A nanobody against an Exiguobacterium DUF3885 domain-containing protein

The starting design is a 113-residue nanobody that sits mainly against loops of its target, a DUF3885 domain-containing protein from Exiguobacterium. Its CDR2 and CDR3 loops supply most of the contacts, with help from CDR1 and the framework.

Target sequence: MKLERYLQTEFQNVTLFEDSFVGKELSIRLELEKNLYQLKDGSDDINFDYFHSVYEKSIALFEDIFREEEQFYLVTHVRSELNFAQKTATKVFHHLKHKNDKYKMEYKKKVINEEEKIIQYAVLLPSKDALDYRMLIKAICNQDFKDLQPRLRHKYTYYPEVFFVNVDRNIILNIFDDRGCFVLFSDEDELNGFRNVYKDNIFDDTY

Starting nanobody: EVQLVESGGGVVQPGGSLRLSCVASRIIISEYPIAWYRQTPGNQRDWLATILYDDHTNYADSVKGRFTVSRDNAKNTVYLQMNSLRPEDTALYYCRDYRYDYWGQGTLVTVSS

The predicted pose of the binder on its target:
Amino acid sequence: MKLERYLQTEFQNVTLFEDSFVGKELSIRLELEKNLYQLKDGSDDINFDYFHSVYEKSIALFEDIFREEEQFYLVTHVRSELNFAQKTATKVFHHLKHKNDKYKMEYKKKVINEEEKIIQYAVLLPSKDALDYRMLIKAICNQDFKDLQPRLRHKYTYYPEVFFVNVDRNIILNIFDDRGCFVLFSDEDELNGFRNVYKDNIFDDTY
Amino acid sequence: EVQLVESGGGVVQPGGSLRLSCVASRIIISEYPIAWYRQTPGNQRDWLATILYDDHTNYADSVKGRFTVSRDNAKNTVYLQMNSLRPEDTALYYCRDYRYDYWGQGTLVTVSS
Repeated sequence: MKLERYLQTEFQNVTLFEDSFVGKELSIRLELEKNLYQLKDGSDDINFDYFHSVYEKSIALFEDIFREEEQFYLVTHVRSELNFAQKTATKVFHHLKHKNDKYKMEYKKKVINEEEKIIQYAVLLPSKDALDYRMLIKAICNQDFKDLQPRLRHKYTYYPEVFFVNVDRNIILNIFDDRGCFVLFSDEDELNGFRNVYKDNIFDDTY
Repeated sequence: EVQLVESGGGVVQPGGSLRLSCVASRIIISEYPIAWYRQTPGNQRDWLATILYDDHTNYADSVKGRFTVSRDNAKNTVYLQMNSLRPEDTALYYCRDYRYDYWGQGTLVTVSS
């Protein structure tokens, strides 16, 4: 199944290349940790209590959205200069547990301005057990703090964006960094149920 | 690719004030933690202050109460307001982006009578 056809069918004109979540009726932004900060008070030392909390909450959120035996696309957007010769594999796909899954990869290039492009890579996985999602999620959350491991940064590219597209529930999760995530739904009842469970973490962007 | 450019350094008397600017290009500064450091010859860079995405600020004890970091997202700029300057504040001042670990070239502050 092509990712593009799936998104067009189930999410009507949503693409992952643009502001896919901003202003959408059926999207929610969550703030992962509200009570701690990334650095220890009075220093530039990493506050590991903050990151431990962010890891636990983001992994728990993933597991709540991605249940047993549910298929999903692992999608990454890798931004670079137009003249950079991109390798086919990214560090994101190093987290696949079954190396043969990378041979099912879909690929799409989008030129975004006179100097830069985005390459979208997507792999359909049979379940969350096909992915070391715990380590991948930690790597996503670590992006703003170079001393944290694991990481996804390549020298000549921007830090990759990662999307998890549950094709059985029609839910899209984008953990964008340690601050939080967007969740996009196709069904208002799913959204309302989710809103009730995560009400304390909802980032209210009406302000 | 990404660049940070510091400005606003100069010569000032003890007790004086200066405002440093860090202008970012090719990144949106409100999405990144930004820090100020300073360096004297032969020494490591000393951390001074950090502003996080939610405008939460952290200060080193040596500057707390005298220095203030702030952000103007419309100008893609982070500021360091330095008050009650002392001769030991004489240094080359840098801003730093945490995500990509970019540094500017620095702006020189000299505090002398």

Residues are numbered sequentially along each chain, not by an antibody scheme. All structures and binding effects here are computed rather than measured.

1. Binder Thr50 touches target Leu39, Tyr53 hydrogen-bonds to target Asp144 and Asp178, Tyr100 meets target Arg153 and Tyr158, and Asp101 meets target Lys146. Is a variant with p.Thr50Asn, p.Tyr53His, p.Tyr100Phe and p.Asp101Phe a stronger or weaker binder than the start? Far weaker, by prediction. No reliable binding position emerges, and no single substitution can be blamed.

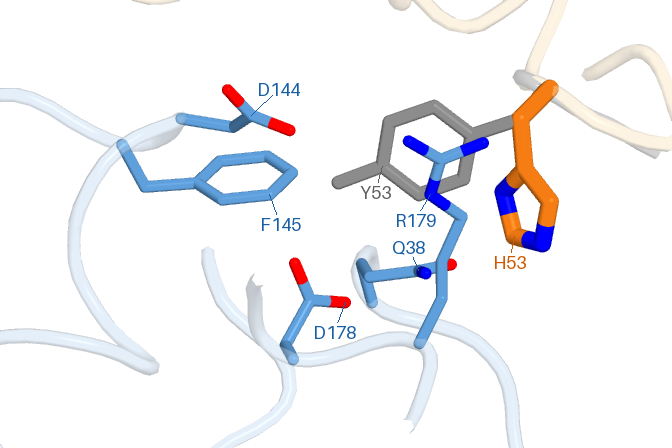
The p.Tyr53His substitution is overlaid on the earlier pose, with the old side chain gray, the new one orange and target residues, including Asp144 and Asp178, blue. Here and below, any dashes link polar atoms that lie close in one sampled model; the text follows the consensus of the predictions, so the two can differ.

2. Binder Asn58 hydrogen-bonds to the target backbone at Lys40 and Ser43. Is the p.Asn58Pro variant a tighter or looser binder? Neither; predicted affinity is about the same, so the start stays. Proline cannot donate those bonds, but rests against target Leu39, which may compensate together with new CDR3 contacts.

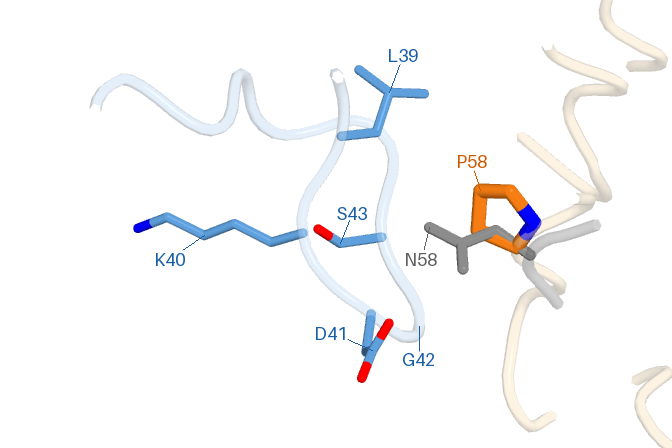
The p.Asn58Pro substitution is shown beside target Leu39 through Ser43.

3. Binder Arg26 forms a salt bridge with target Glu115, and Leu52 lies against target Tyr37 and Leu39. If the design acquires p.Arg26His and p.Leu52Glu, along with p.Asn58Tyr and p.Tyr100Phe, which way does binding move? Sharply downward, the prediction says. The variant cannot be placed with confidence; putting a charge against hydrophobic side chains is one plausible cost.

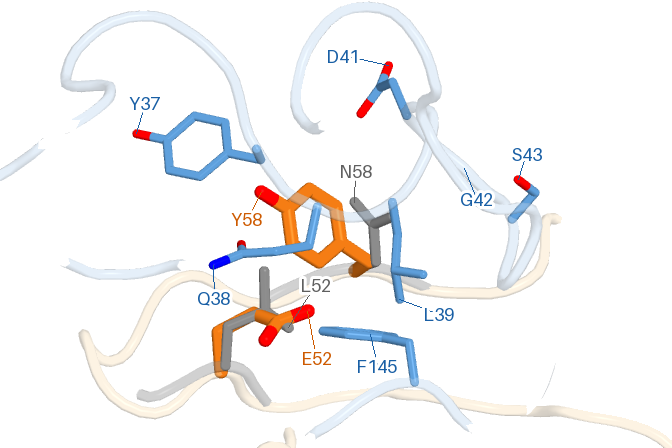
The p.Asn58Tyr and p.Leu52Glu substitutions are overlaid on the earlier pose near target Tyr37, Leu39 and Ser43.

4. Binder Glu31 grazes target Asp144 and Arg179, while Asn58 holds the target backbone. Should p.Glu31Ser with p.Asn58Gln be considered a gain-of-binding variant? No, it is predicted to lose binding. Its placement is uncertain, though the longer glutamine may fit this target loop poorly.

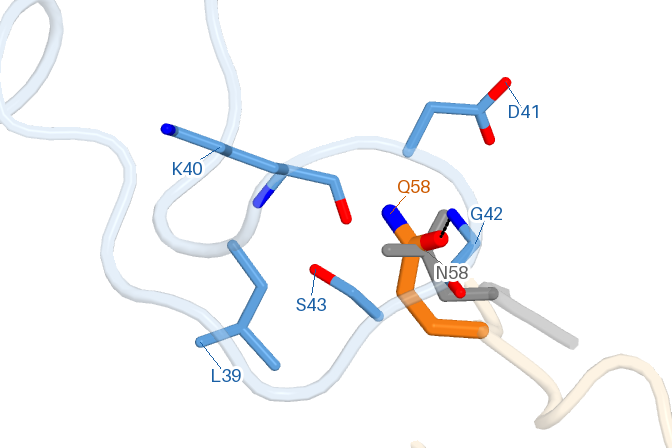
The p.Asn58Gln substitution is shown with target Leu39 through Ser43.

5. Binder Arg99 touches target Gln143 and forms salt bridges with target Asp144 and Asp177, but lies near the target's positive Arg179. Would p.Arg99Lys hurt binding? No, it is predicted to help, and this becomes the best design so far. Lys99 loses the Asp177 bridge, keeps the Asp144 bridge and hydrogen-bonds to Gln143, while its backbone bonds to target Asp144 and Arg151. Neighboring CDR3 residues also gain hydrogen bonds. The smaller cation may ease repulsion from Arg179 and let the loop settle.

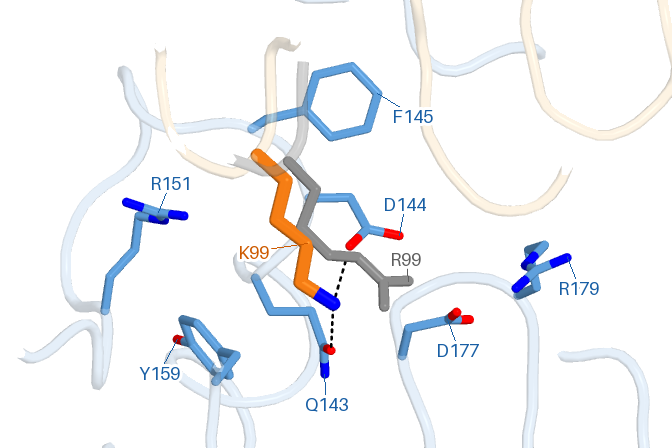
The p.Arg99Lys substitution is shown among target Gln143, Asp144, Asp177 and Arg179.

6. Binder Asn58 bonds to the target backbone, and Lys99 pairs with target Asp144. Is a variant with p.Asn58Glu and p.Lys99Met stronger or weaker than the best design so far? Much weaker, as modelled, with no dependable pose. Methionine cannot form the salt bridge, and glutamate may be repelled by the acidic target loop around Asp41.

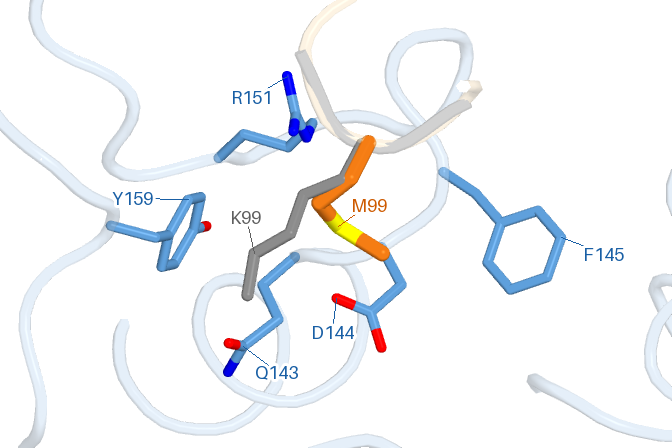
The p.Lys99Met substitution is overlaid on the earlier pose near target Gln143 and Asp144.

7. Binder His56 leans on target Tyr37, and Tyr59 brushes target Gly42. Do p.His56Ile and p.Tyr59Leu make a tighter or looser binder? A far looser one, by prediction. Both positions lose an aromatic ring, but without a trustworthy pose the contacts cannot explain the drop.

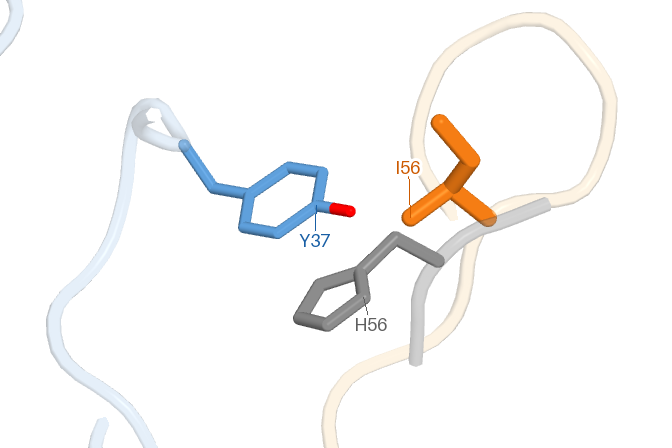
The p.His56Ile substitution is shown beside target Tyr37.

8. Binder Pro33 and Tyr98 touch target Phe145, Tyr53 bonds to target Asp144 and Asp178, and Arg96 sits near target Lys146. With p.Pro33Val, p.Tyr53Phe, p.Arg96Tyr and p.Tyr98His, which way does binding move? Upward, as computed, and all four are carried forward. Phe53 gives up the hydroxyl's bonds and joins Val33 against target Phe145. Binder His98 and Thr50 gain hydrogen bonds to target Asp44. Tyr96 removes a like charge beside target Lys146, though binder Asp101 loses its salt bridge there. Better packing, new bonds and less repulsion could each contribute.

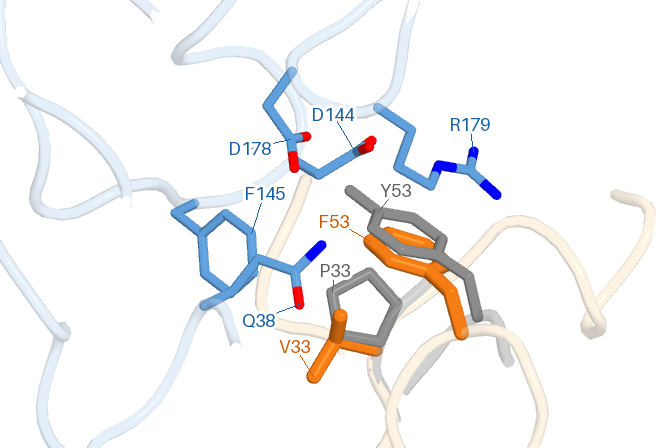
The p.Tyr53Phe and p.Pro33Val substitutions are shown with target Asp144, Phe145 and Asp178.

9. Binder Leu52 and Phe53 cover target Leu39 and Phe145 respectively, Tyr96 skims target Lys146, and Lys99 pairs with target Asp144. Do p.Leu52Pro, p.Phe53Asn, p.Tyr96Ala and p.Lys99Gly make a gain-of-binding variant? No, the predicted loss is large. No clear pose remains, perhaps because hydrophobic bulk and a salt bridge disappear together.

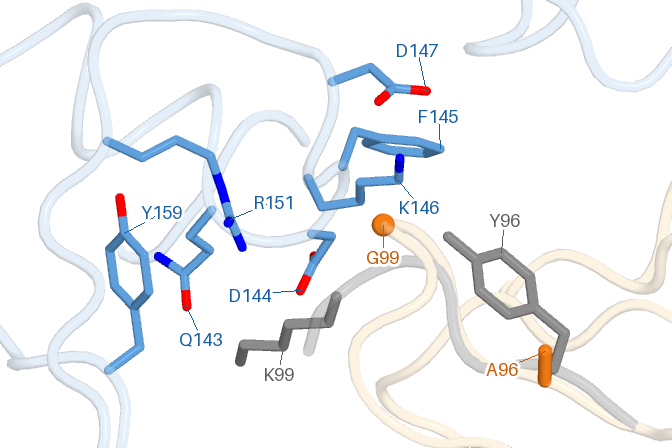
The p.Lys99Gly and p.Tyr96Ala substitutions are overlaid on the earlier pose near target Asp144 and Lys146.

10. Binder Ile28 has no lasting target contact, while His98 bonds to target Asp44 and the backbone of target Lys146. Would p.Ile28Leu with p.His98Tyr hurt binding? Yes, it is predicted to hurt. Tyr98 touches target Phe145 but makes neither bond, and binder Thr50 also loses its bond to Asp44. Leu28 stays off the interface, so position 98 is the likelier cause, although it is not tested alone.

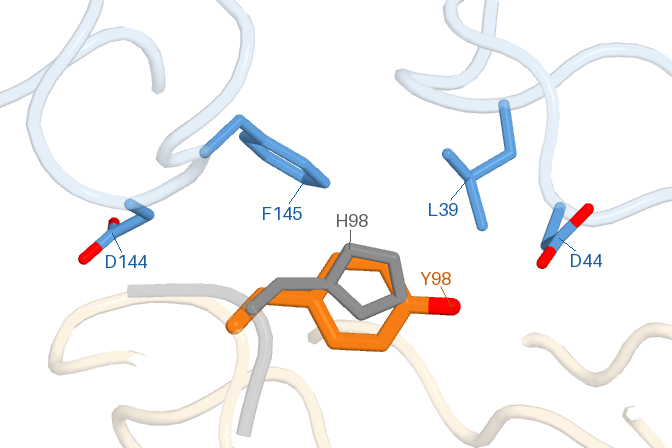
The p.His98Tyr substitution is shown with target Asp44 and Phe145.

11. Binder Glu31 only just reaches target Asp144 and Arg179. Is the p.Glu31Asn variant stronger or weaker? Neither; it is predicted to be on par with the best design so far, and is not kept. Asn31 makes the same glancing contacts, suggesting that charge matters little here.

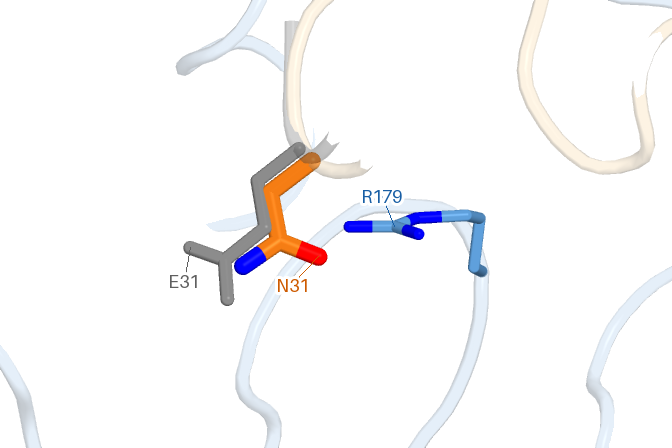
The p.Glu31Asn substitution is shown beside target Arg179.

12. Binder Phe53, His56, Lys99 and Tyr100 meet target Phe145, Tyr37, Asp144 and Arg153, respectively. Do p.Phe53Trp, p.His56Tyr, p.Lys99Arg and p.Tyr100His make a tighter or looser binder? Much looser, as modelled. All four still touch the target, but Arg99 again approaches target Arg179. Binder Tyr37 loses its bond to target Asp44, and binder Trp47 and Leu52 lose contact with target Gly42 and Leu39. Bulkier side chains may be shifting the binder off that loop.

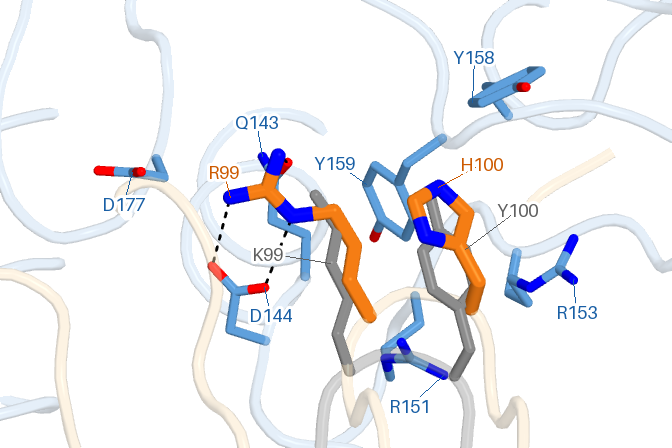
The p.Lys99Arg and p.Tyr100His substitutions are shown with target Asp144, Arg153, Tyr158 and Asp177.

13. Binder Tyr100 rests on target Arg153 and bonds to the backbone of target Tyr159, while Asp101 touches target Lys146. With p.Tyr100Phe and p.Asp101Gly, where does binding go? Upward, by prediction, and both are kept. Phe100 retains the Arg153 contact without the hydrogen bond, Gly101 hardly reaches Lys146, and binder Lys99 loses its bond to target Gln143. These contacts do not explain the gain; glycine might relieve strain in the loop.

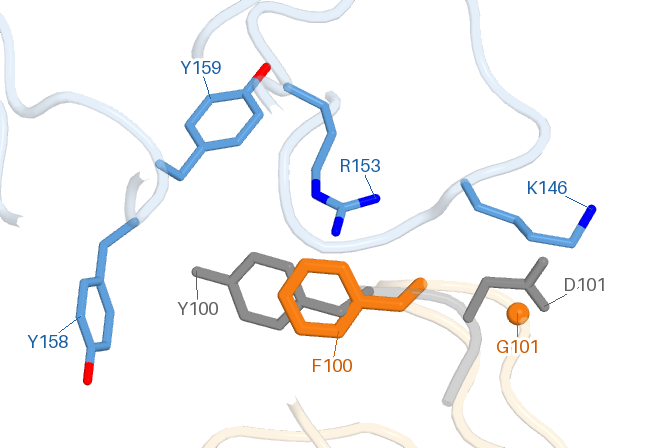
The p.Tyr100Phe and p.Asp101Gly substitutions are shown with target Lys146, Arg153 and Tyr159.

14. Binder Phe53 lies against target Phe145, and Lys99 against target Gln143 and Asp144. Should p.Phe53Tyr with p.Lys99Arg be considered a gain-of-binding variant? No, predicted binding falls. Tyr53 regains a hydrogen bond to Asp144 but leaves Phe145. Arg99 keeps the salt bridge but leaves Gln143, and binder Phe100 shifts from target Arg153 to Thr157. The added bond apparently fails to repay the altered packing.

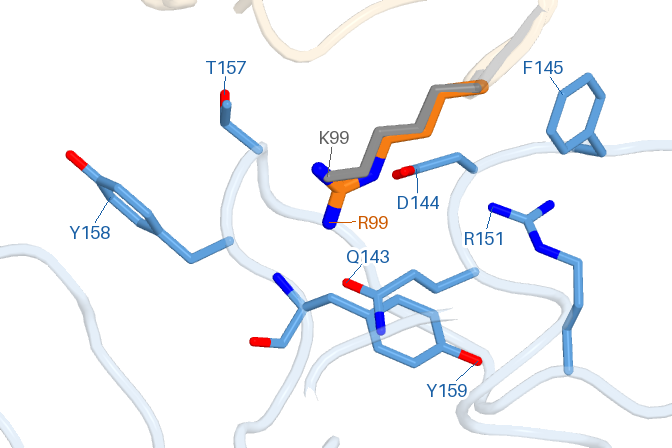
The p.Lys99Arg substitution is shown with target Gln143, Asp144 and Thr157.

15. Binder Arg26 now forms its salt bridge with target Glu81. Would p.Arg26Phe hurt binding? No, no real effect is predicted, and Arg26 stays. Phe26 finds no steady partner, which suggests that this peripheral bridge contributes little.

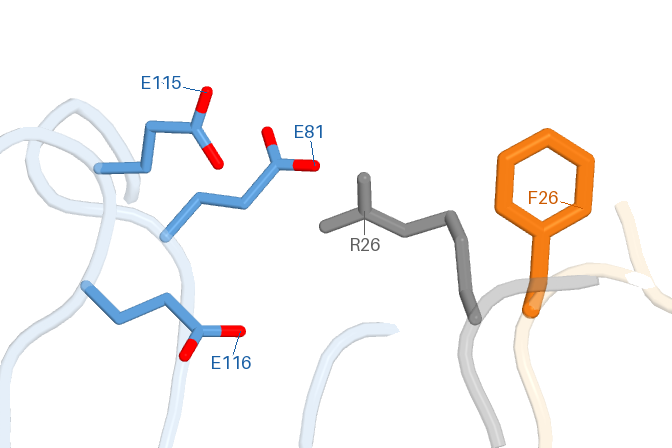
The p.Arg26Phe substitution is shown with target Glu81, Glu115 and Glu116.

The best design overall is variant 13, predicted to bind far better than the start. It carries p.Pro33Val, p.Tyr53Phe, p.Arg96Tyr, p.Tyr98His, p.Arg99Lys, p.Tyr100Phe and p.Asp101Gly.

Final nanobody: EVQLVESGGGVVQPGGSLRLSCVASRIIISEYVIAWYRQTPGNQRDWLATILFDDHTNYADSVKGRFTVSRDNAKNTVYLQMNSLRPEDTALYYCYDHKFGYWGQGTLVTVSS

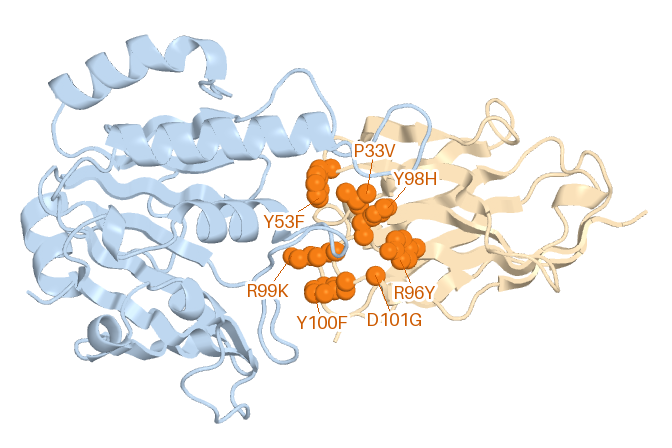
The final complex shows the target in pale blue and the binder in pale orange, with side chains that differ from the start as orange spheres.

For this target, the predictions favor lysine over arginine at binder position 99, paired with target Asp144; this is the only gain traced to a single substitution. In combination, they favor binder Val33, Phe53 and His98 around target Phe145, with the histidine also bonding to target Asp44. Also favored as parts of combinations are an uncharged residue at binder position 96, Phe100 against target Arg153, and glycine at 101.

The target loop from Tyr37 to Asp44 is held by hydrophobic binder Trp47 and Leu52, the ring of His56, and hydrogen bonds from binder Tyr37, Thr50 and Asn58, although proline is tolerated at 58. Binder positions 26 and 31 appear to matter little. The predictions argue against combinations that put charge or proline at 52, longer side chains at 58, or anything tried other than lysine at 99, and against trading Phe53's packing for a more polar side chain.